Biochemist: The nanobody covers a mostly apolar patch on a nucleoside deaminase from Gammaproteobacteria, built from strand residues and bordered by loops that carry charge. Enzymes of this family remove amino groups from nucleobases or nucleosides. The chain shown may be a single domain.
Target, the deaminase: PARRPFGAVLVRNDEIVAESVNTFHLSGDPTAHAELNAVRDLAARLGSAVLRECVIYASGQPCPMCLSALYLTGVREVFFANSN
Binder, the starting nanobody: QVQLVESGGGLVQAGGSLRLSCAASRSTFSIITMGWYRQAPGKQRELVADIFGLSTTDYADSVKGRFTIARDNAKNTAYLQMNSLKPEDTAVYYCNAEIARRPLEELWGQGTQVTVSS

Predicted structure:
Amino acid sequence: PARRPFGAVLVRNDEIVAESVNTFHLSGDPTAHAELNAVRDLAARLGSAVLRECVIYASGQPCPMCLSALYLTGVREVFFANSN
Amino acid sequence: QVQLVESGGGLVQAGGSLRLSCAASRSTFSIITMGWYRQAPGKQRELVADIFGLSTTDYADSVKGRFTIARDNAKNTAYLQMNSLKPEDTAVYYCNAEIARRPLEELWGQGTQVTVSS
Repeated sequence: PARRPFGAVLVRNDEIVAESVNTFHLSGDPTAHAELNAVRDLAARLGSAVLRECVIYASGQPCPMCLSALYLTGVREVFFANSN
Repeated sequence: QVQLVESGGGLVQAGGSLRLSCAASRSTFSIITMGWYRQAPGKQRELVADIFGLSTTDYADSVKGRFTIARDNAKNTAYLQMNSLKPEDTAVYYCNAEIARRPLEELWGQGTQVTVSS
């Protein structure tokens, strides 16, 4: 069962380099999913090319919007934490 | 092979503090989730606190405001600071981690006794 906010972490070279949670409740933006927020944060801080070196872990299965963003940005692989 | 090494338990008077540690042995895989569960005699195991990633924390209502979980990613170690301890906190505390393997691999520590005397 879900015990925490929906979250996502980006991992590069065995280090977590970005993380975020869903922020719809703070911004009113229905697209502010954890995965998208993490991708945007990392790209803003370190440039978008770094994303091609990353894998992402989410606390649940990414929705189609987030999967498309991960594909577009070149994130290498997508994994789920806390799967049943 | 990754193993979890727990420390920091013991006997403490009510109102006191303890700090639990859980160190993962050296690993080539990132640790995605670390945390603690506890089980008192005759009760079900319950989540105490965990961290997803580096900063996304969750706490049981019964410990919120008294316990703090933190993670030192460089040492692959999580810490549970337990303040204002109550006899109700008496339990075996188990470290839990999920490491970034395909699929995610869940690990459990052997458990650490915490006893809070009134």
Numbering simply runs along each chain. How does the binder sit?

Structural biologist: All of this is computed: a structure prediction model supplies both the poses and the scores behind each outcome, and no experiment has checked them. In the starting pose, CDR2 does much of the work. The binder's F52 packs on the target's G7, A8, V9, A58, S59 and A81, L54 packs on I16 and E19, and S55 hydrogen-bonds to E19. From CDR3, A100 and L104 pack on the target's Y57. This start is our first baseline, and a swap is kept only if its variant beats the baseline.

Biochemist: Take S55P with A100L. S55 bonds to the target's E19 through both its backbone and its side chain, while A100 packs on Y57 and makes a backbone hydrogen bond to it. What happens?

Structural biologist: This variant is less likely to bind, by the model, so the baseline stays. The model finds no pose it trusts, so the new contacts are unknown. One plausible factor is that proline lacks serine's hydroxyl and can't replace its side-chain bond to E19, but the larger L100 could matter too.

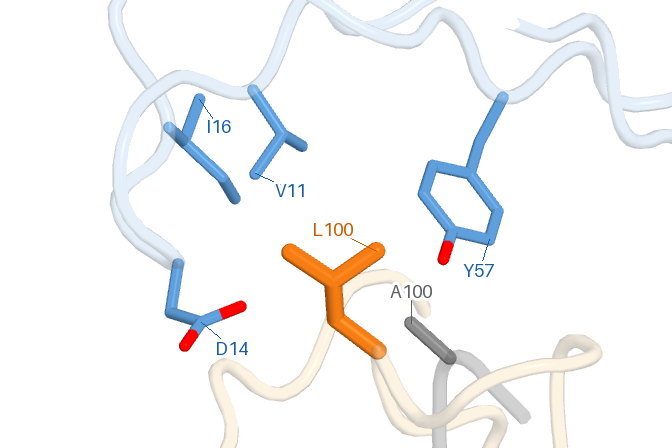
Close-up of A100L near the target's V11, D14, I16 and Y57, with the old side chain in gray, the new one in orange and the target's residues in blue. In every panel, a dashed line is a polar contact in that particular model; only those that persist from model to model count as bonds in the text.

Biochemist: Next, T56I in CDR2 with R102E in CDR3. T56 packs on the target's V21, and R102 has no steady contact. Where does that lead?

Structural biologist: It is more likely to bind, by the model, and both swaps enter the baseline. I56 packs on E19 as well as V21. E102 forms a salt bridge with the target's R76 and packs on F79, and S30 adds a side-chain bond to the backbone of E15. Opposite charges probably help at 102, though the two swaps are not separated.

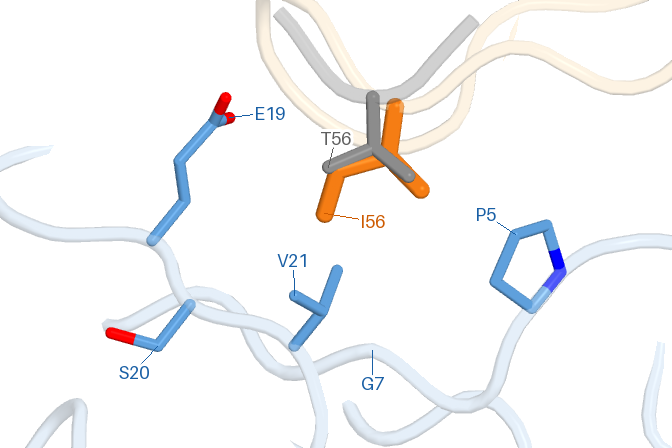
Close-up of T56I beside the target's P5, G7, E19, S20 and V21.

Biochemist: Now S55V with I56V. S55 still holds E19 by backbone and side chain, and I56 packs on the target's E19 and V21.

Structural biologist: By the model, that pair is less likely to bind than the baseline. V55 loses both bonds to E19 and only grazes V21, while V56 has just marginal contact with F6, G7 and V21. L54 also stops packing on I16. Valine's side chain can't hydrogen-bond, which may be part of the cost.

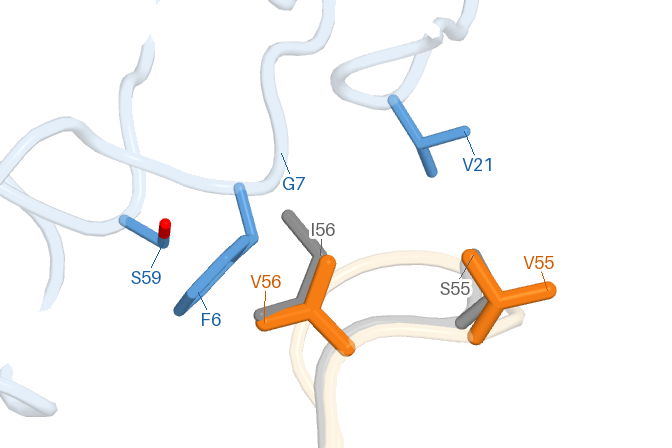
Close-up of I56V and S55V near the target's F6, G7, V21 and S59, with the old binder laid onto the new pose.

Biochemist: What about S30I, L54R and I56F together? S30's side chain bonds to the backbone of the target's D14 and E15. L54 packs on I16 and E19 and makes a backbone bond to E19, and I56 packs on E19 and V21.

Structural biologist: The model rates it less likely to bind, and the baseline holds. I30 packs on V11, D14 and I16, F56 packs on E19, S20 and V21, and R54 gains a salt bridge with E19. But the whole pose shifts, and F52 loses A58, S59 and A81. R54 also sits close to the target's R45, where like charges should repel.

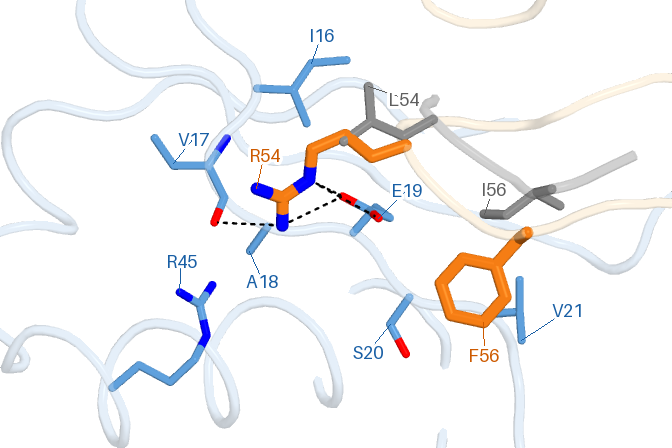
Close-up of L54R and I56F with the target's I16, V17, A18, E19, S20, V21 and R45.

Biochemist: Then S30D, L54I and R101K. S30 and L54 have the contacts just described, and R101 only brushes the target's Y57. Does a charge at 30 suit this spot?

Structural biologist: This one is far less likely to bind, by the model. No trustworthy pose emerges, so nothing can be read from new contacts. An acid at 30 would sit near the target's D14 and E15, so repulsion is a reasonable suspicion, but three swaps share the result.

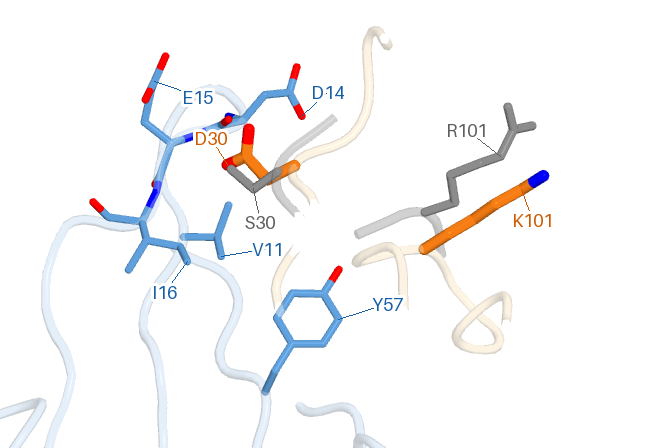
Close-up of S30D and R101K around the target's V11, D14, E15, I16 and Y57, with the variant laid onto the earlier design's pose.

Biochemist: G53Y with E98Q? G53 lies lightly against the target's V9, I16 and E19. E98 packs on N82, and its side chain bonds to that residue's backbone.

Structural biologist: Far less likely to bind, by the model, and again without a dependable pose. Glycine at 53 already touches the target, so a bulky tyrosine may not fit there. E98Q can't be ruled out as a contributor.

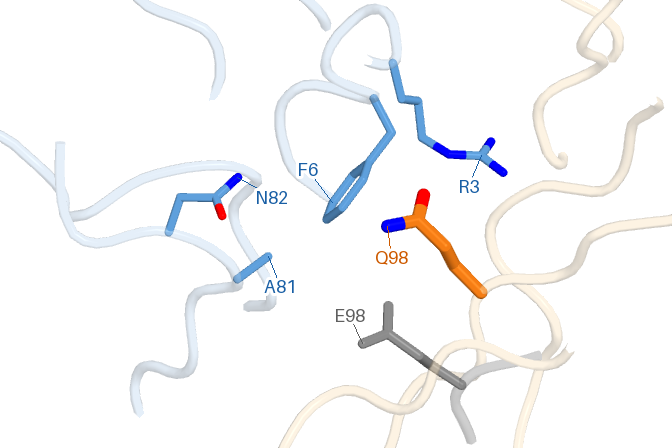
Close-up of E98Q near the target's R3, F6, A81 and N82.

Biochemist: Consider F52I with I56T. In the baseline, F52 packs on the target's R4, G7, A8, V9, A58, S59 and A81, and I56 on E19 and V21.

Structural biologist: The pair comes out less likely to bind, by the model. I52 packs only on F6, T56 hydrogen-bonds to E19, and the pose shifts. D58 and E98 gain salt bridges with R4 and R3, while D50 loses its own with R4. Isoleucine is smaller than phenylalanine and not aromatic, so it probably fills the apolar patch less well.

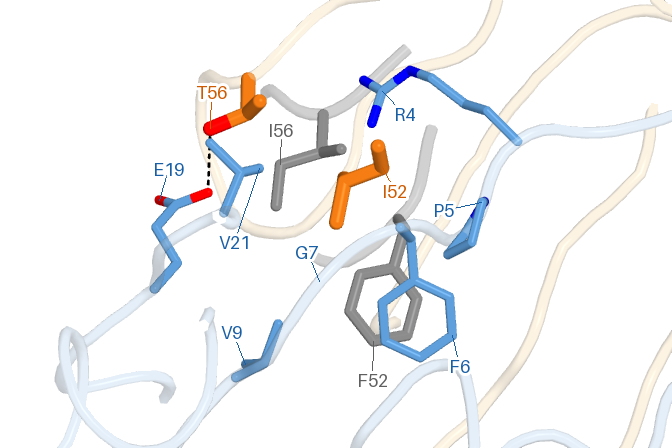
Close-up of F52I and I56T among the target's R4, P5, F6, G7, V9, E19 and V21.

Biochemist: Here is another with G53Y, now joined by F29H and S55H. F29 just reaches the target's D14, G53 rests lightly on V9, I16 and E19, and S55 holds E19 with its two bonds.

Structural biologist: By the model it is far less likely to bind, with no reliable pose. Size at 53 is again a fair suspect. Both variants with Y53 fare this badly, though each carries other swaps.

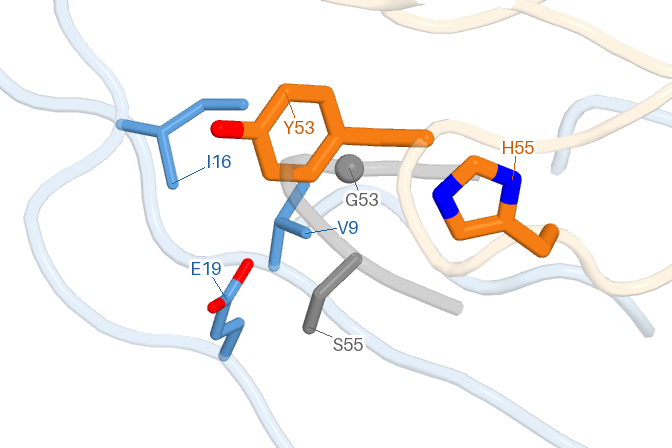
Close-up of G53Y and S55H with the target's V9, I16 and E19.

Biochemist: D58G with E98H removes two acids. D58 packs on the target's R3 and R4 and bonds through its side chain to the backbone of R4; E98 packs on N82 and bonds to its backbone.

Structural biologist: The model makes this variant more likely to bind, so G58 and H98 join the baseline. The contacts don't explain why. G58 only skims A2, R3 and R4, H98 has slight contact with N82, and E102 loses both its salt bridge with R76 and its packing on F79. In return, L47 packs on A2 and D50 packs on R4.

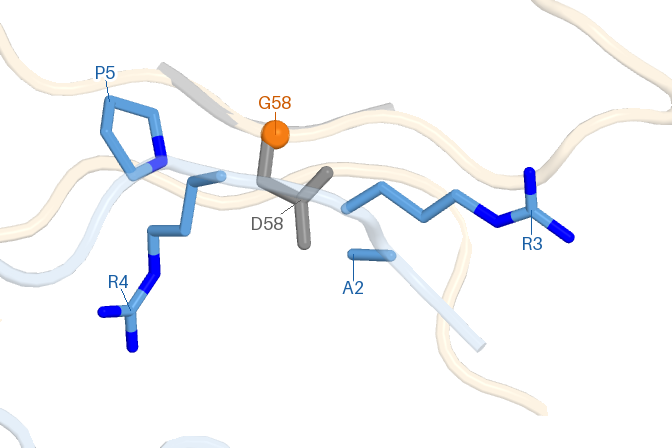
Close-up of D58G next to the target's A2, R3, R4 and P5.

Biochemist: From that baseline, L54A, G58R and Y59L. L54 packs on the target's I16 and E19 and has its backbone bond to E19. G58 skims A2, R3 and R4, and Y59 lightly meets P1, A2 and R3.

Structural biologist: It is far less likely to bind, by the model, and the pose can't be trusted. R58 would bring positive charge close to the target's R3 and R4, which may repel it. L54A also gives up apolar bulk, so the blame stays shared.

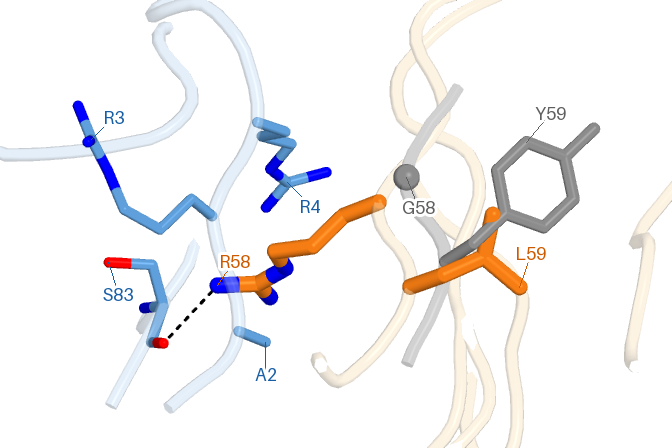
Close-up of G58R and Y59L near the target's A2, R3, R4 and S83.

Biochemist: How does I56L with Y59T do? I56 now packs on the target's R4, P5, E19 and V21, and Y59 still has its light contacts.

Structural biologist: Less likely to bind, by the model. L56 keeps P5 and V21 but loses R4 and E19, T59 touches only P1, and F52 no longer packs on Y57. Threonine is much smaller than tyrosine, which would fit the thinner contact at 59.

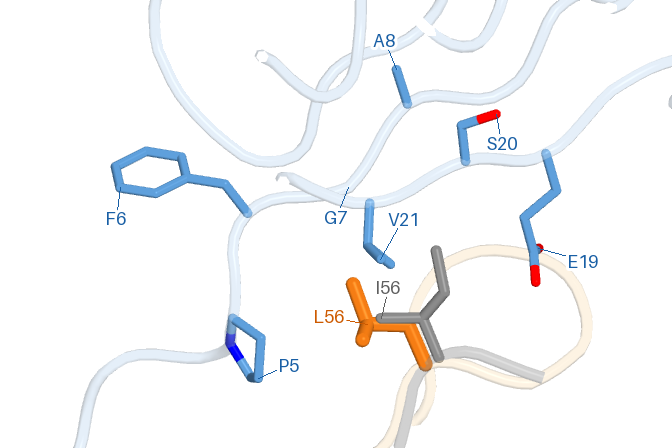
Close-up of I56L beside the target's P5, F6, G7, A8, E19, S20 and V21.

Biochemist: S55N with P103M keeps a polar side chain at 55. S55 has its two bonds to the target's E19; P103 packs on F79 and makes a backbone bond to Y57.

Structural biologist: The baseline survives, as this variant is less likely to bind, by the model. N55 keeps both bonds to E19, and M103 still packs on F79 but loses the backbone bond to Y57. S30's bond to E15 and L47's packing on A2 go too. Those losses may matter, but they don't show which swap is responsible.

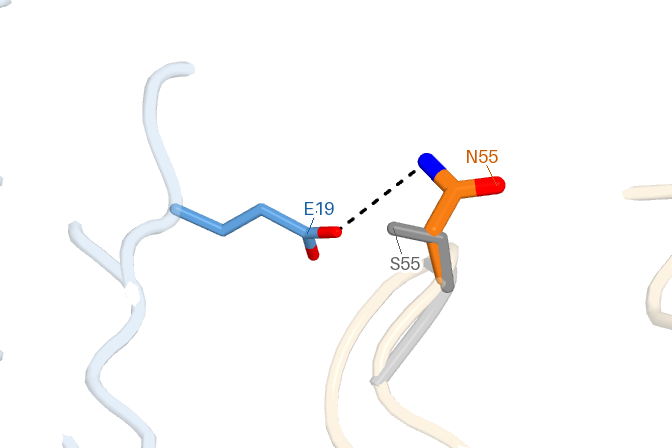
Close-up of S55N facing the target's E19.

Biochemist: T28K, F52L and T57L come next. T28 barely meets the target's D14, F52 packs on R4, G7, A8, V9, Y57, A58 and S59, and T57 lightly touches R3, R4 and P5.

Structural biologist: The model puts it far less likely to bind and offers no credible pose. Leucine, like isoleucine, lacks phenylalanine's aromatic ring and size, so F52L is a likely contributor, though not an isolated one.

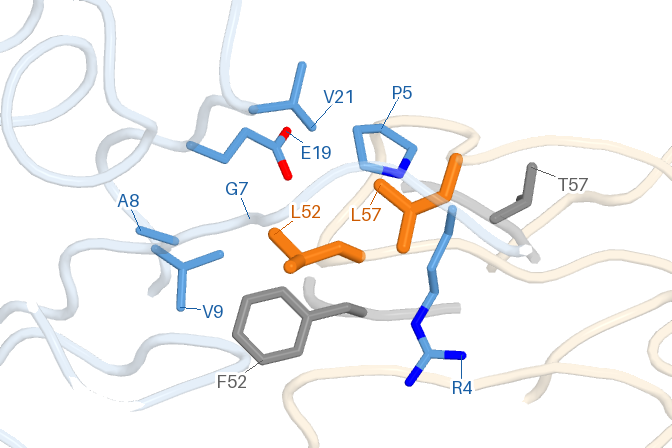
Close-up of F52L and T57L with the target's R4, P5, G7, A8, V9, E19 and V21.

Biochemist: And L54I, G58Q and Y59L? The old residues are the baseline's L54 on the target's I16 and E19, G58 skimming A2, R3 and R4, and Y59 near P1, A2 and R3.

Structural biologist: Less likely to bind, by the model, although some contacts grow. I54 keeps everything L54 has, and Q58 packs on R3 and R4 and bonds to their backbones. L59 has no steady contact, and D50 stops packing on R4. The contact changes point both ways and don't settle the cause.

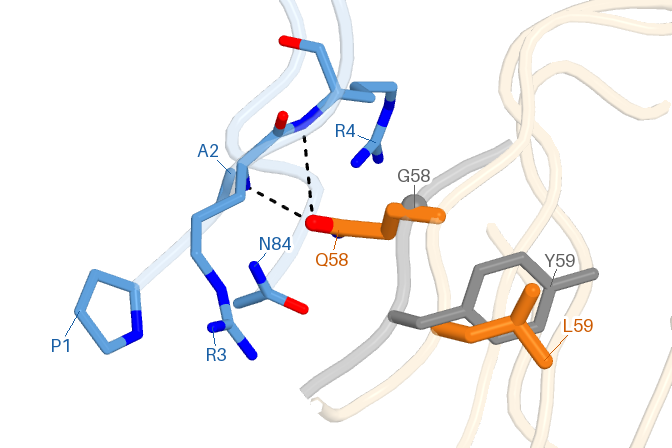
Close-up of G58Q and Y59L around the target's P1, A2, R3, R4 and N84.

Biochemist: Try S30P, I56T and H98E. S30 bonds to the backbone of the target's D14 and E15, I56 packs on R4, P5, E19 and V21, and H98 barely reaches N82.

Structural biologist: By the model, this too is less likely to bind. P30 packs on V11, D14 and I16, and E98 bonds to N82 and packs on it. T56, however, keeps only P5 and V21, and F52 loses Y57. Threonine's smaller side chain may explain the reduced reach at 56.

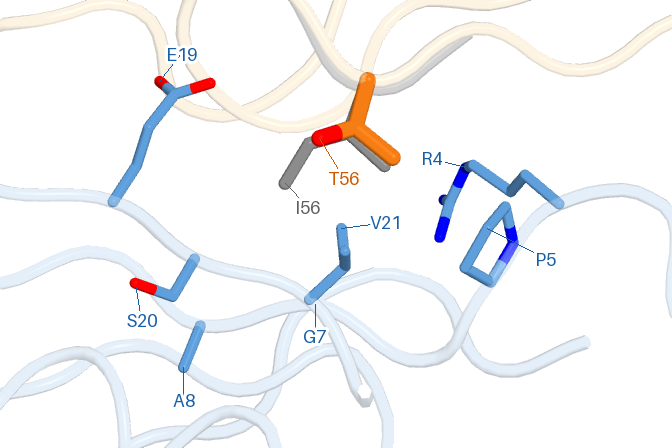
Close-up of I56T near the target's R4, P5, G7, A8, E19, S20 and V21.

Biochemist: D50W with S55Y puts two large aromatics into CDR2. D50 packs on the target's R4 and forms a salt bridge with it, and S55 has its pair of bonds to E19.

Structural biologist: That is far less likely to bind, by the model, with no pose worth reading. Tryptophan has no charge to pair with the target's R4, a plausible loss, but S55Y may weigh just as much.

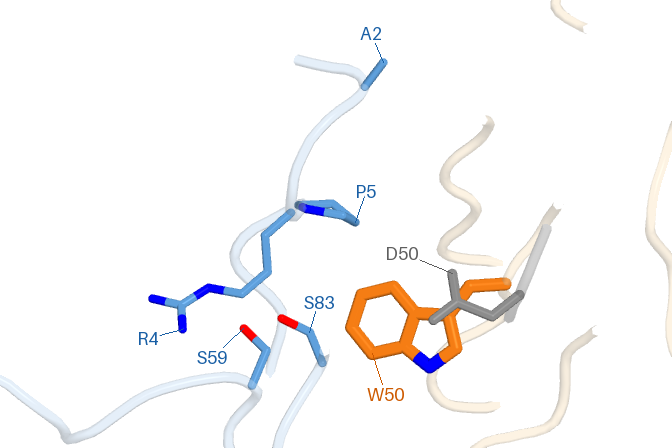
Close-up of D50W with the target's A2, R4, P5, S59 and S83.

Biochemist: S55T with L104I is far gentler. S55 bonds twice to the target's E19, and L104 packs on Y57 and A81.

Structural biologist: Even so, the variant is less likely to bind, by the model. T55 keeps both bonds and I104 packs on the same two residues, so the contacts give no reason for the drop.

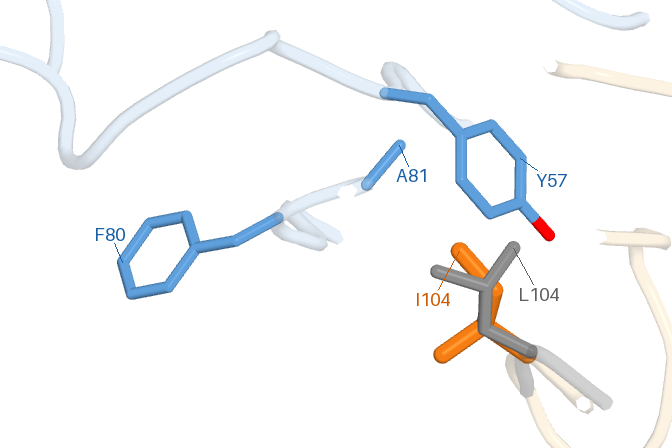
Close-up of L104I against the target's Y57, F80 and A81.

Biochemist: Now S30V, I56N and T57I. S30 bonds to the backbone of the target's D14 and E15, I56 packs on R4, P5, E19 and V21, and T57 lightly touches R3, R4 and P5.

Structural biologist: This variant is more likely to bind, by the model, and all three swaps become part of the baseline. V30 packs on V11, D14 and I16. N56 packs on R4, P5 and V21 and bonds through its side chain to the backbone of P5, while I57 only brushes R4. H98 now packs on A81, but L47 loses A2, F52 loses Y57, and P103 loses its backbone bond to Y57. An apolar V30 suits V11 and I16, and a polar N56 can bond where isoleucine can't, but the swaps aren't tested apart.

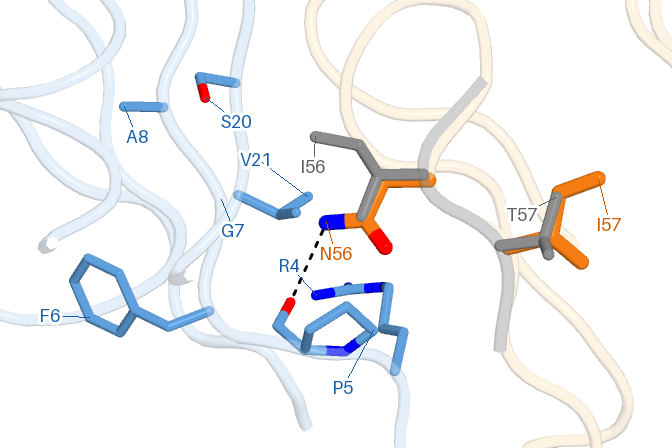
Close-up of I56N and T57I among the target's R4, P5, F6, G7, A8, S20 and V21.

Biochemist: So which design stands as the overall best?

Structural biologist: That last variant does. It differs from the start by S30V, T56N, T57I, D58G, E98H and R102E, and it is far more likely to bind than the start, by the model. Its predicted interface is only moderately confident.
Overall best nanobody: QVQLVESGGGLVQAGGSLRLSCAASRSTFVIITMGWYRQAPGKQRELVADIFGLSNIGYADSVKGRFTIARDNAKNTAYLQMNSLKPEDTAVYYCNAHIAREPLEELWGQGTQVTVSS

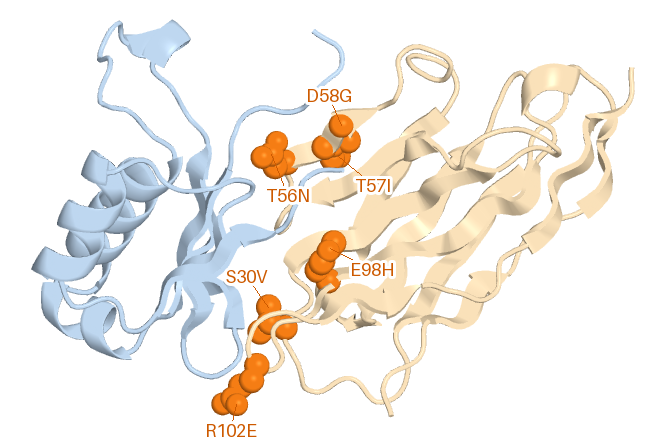
The whole final complex, with the target in pale blue, the binder in pale orange and the side chains that differ from the start as orange spheres.

Biochemist: What does this target want from a binder?

Structural biologist: The predictions favor a large aromatic at 52, over the target's G7, A8, V9 and A58; both variants with a smaller apolar residue there do worse. They favor leucine at 54, near I16, and serine at 55, bonded to E19. Six replacements at 55 all sit in losing variants, even the two that keep those bonds. D50 is best left to pair with the target's R4.

At 30, valine appears in the best design, but isoleucine and proline pack on the same residues in losing variants, so apolar character alone isn't enough. At 56, isoleucine and then asparagine arrive with gains, each alongside other swaps.

In CDR3, A100 and L104 pack on the target's Y57, and P103 on F79; changes at these positions appear only in losing variants.

As for what to avoid, the predictions disfavor bulk at 53, an acid at 30 near D14 and E15, and arginine at 58 near R3 and R4. Nearly every variant mixes swaps, so these are leads to test singly, not settled rules.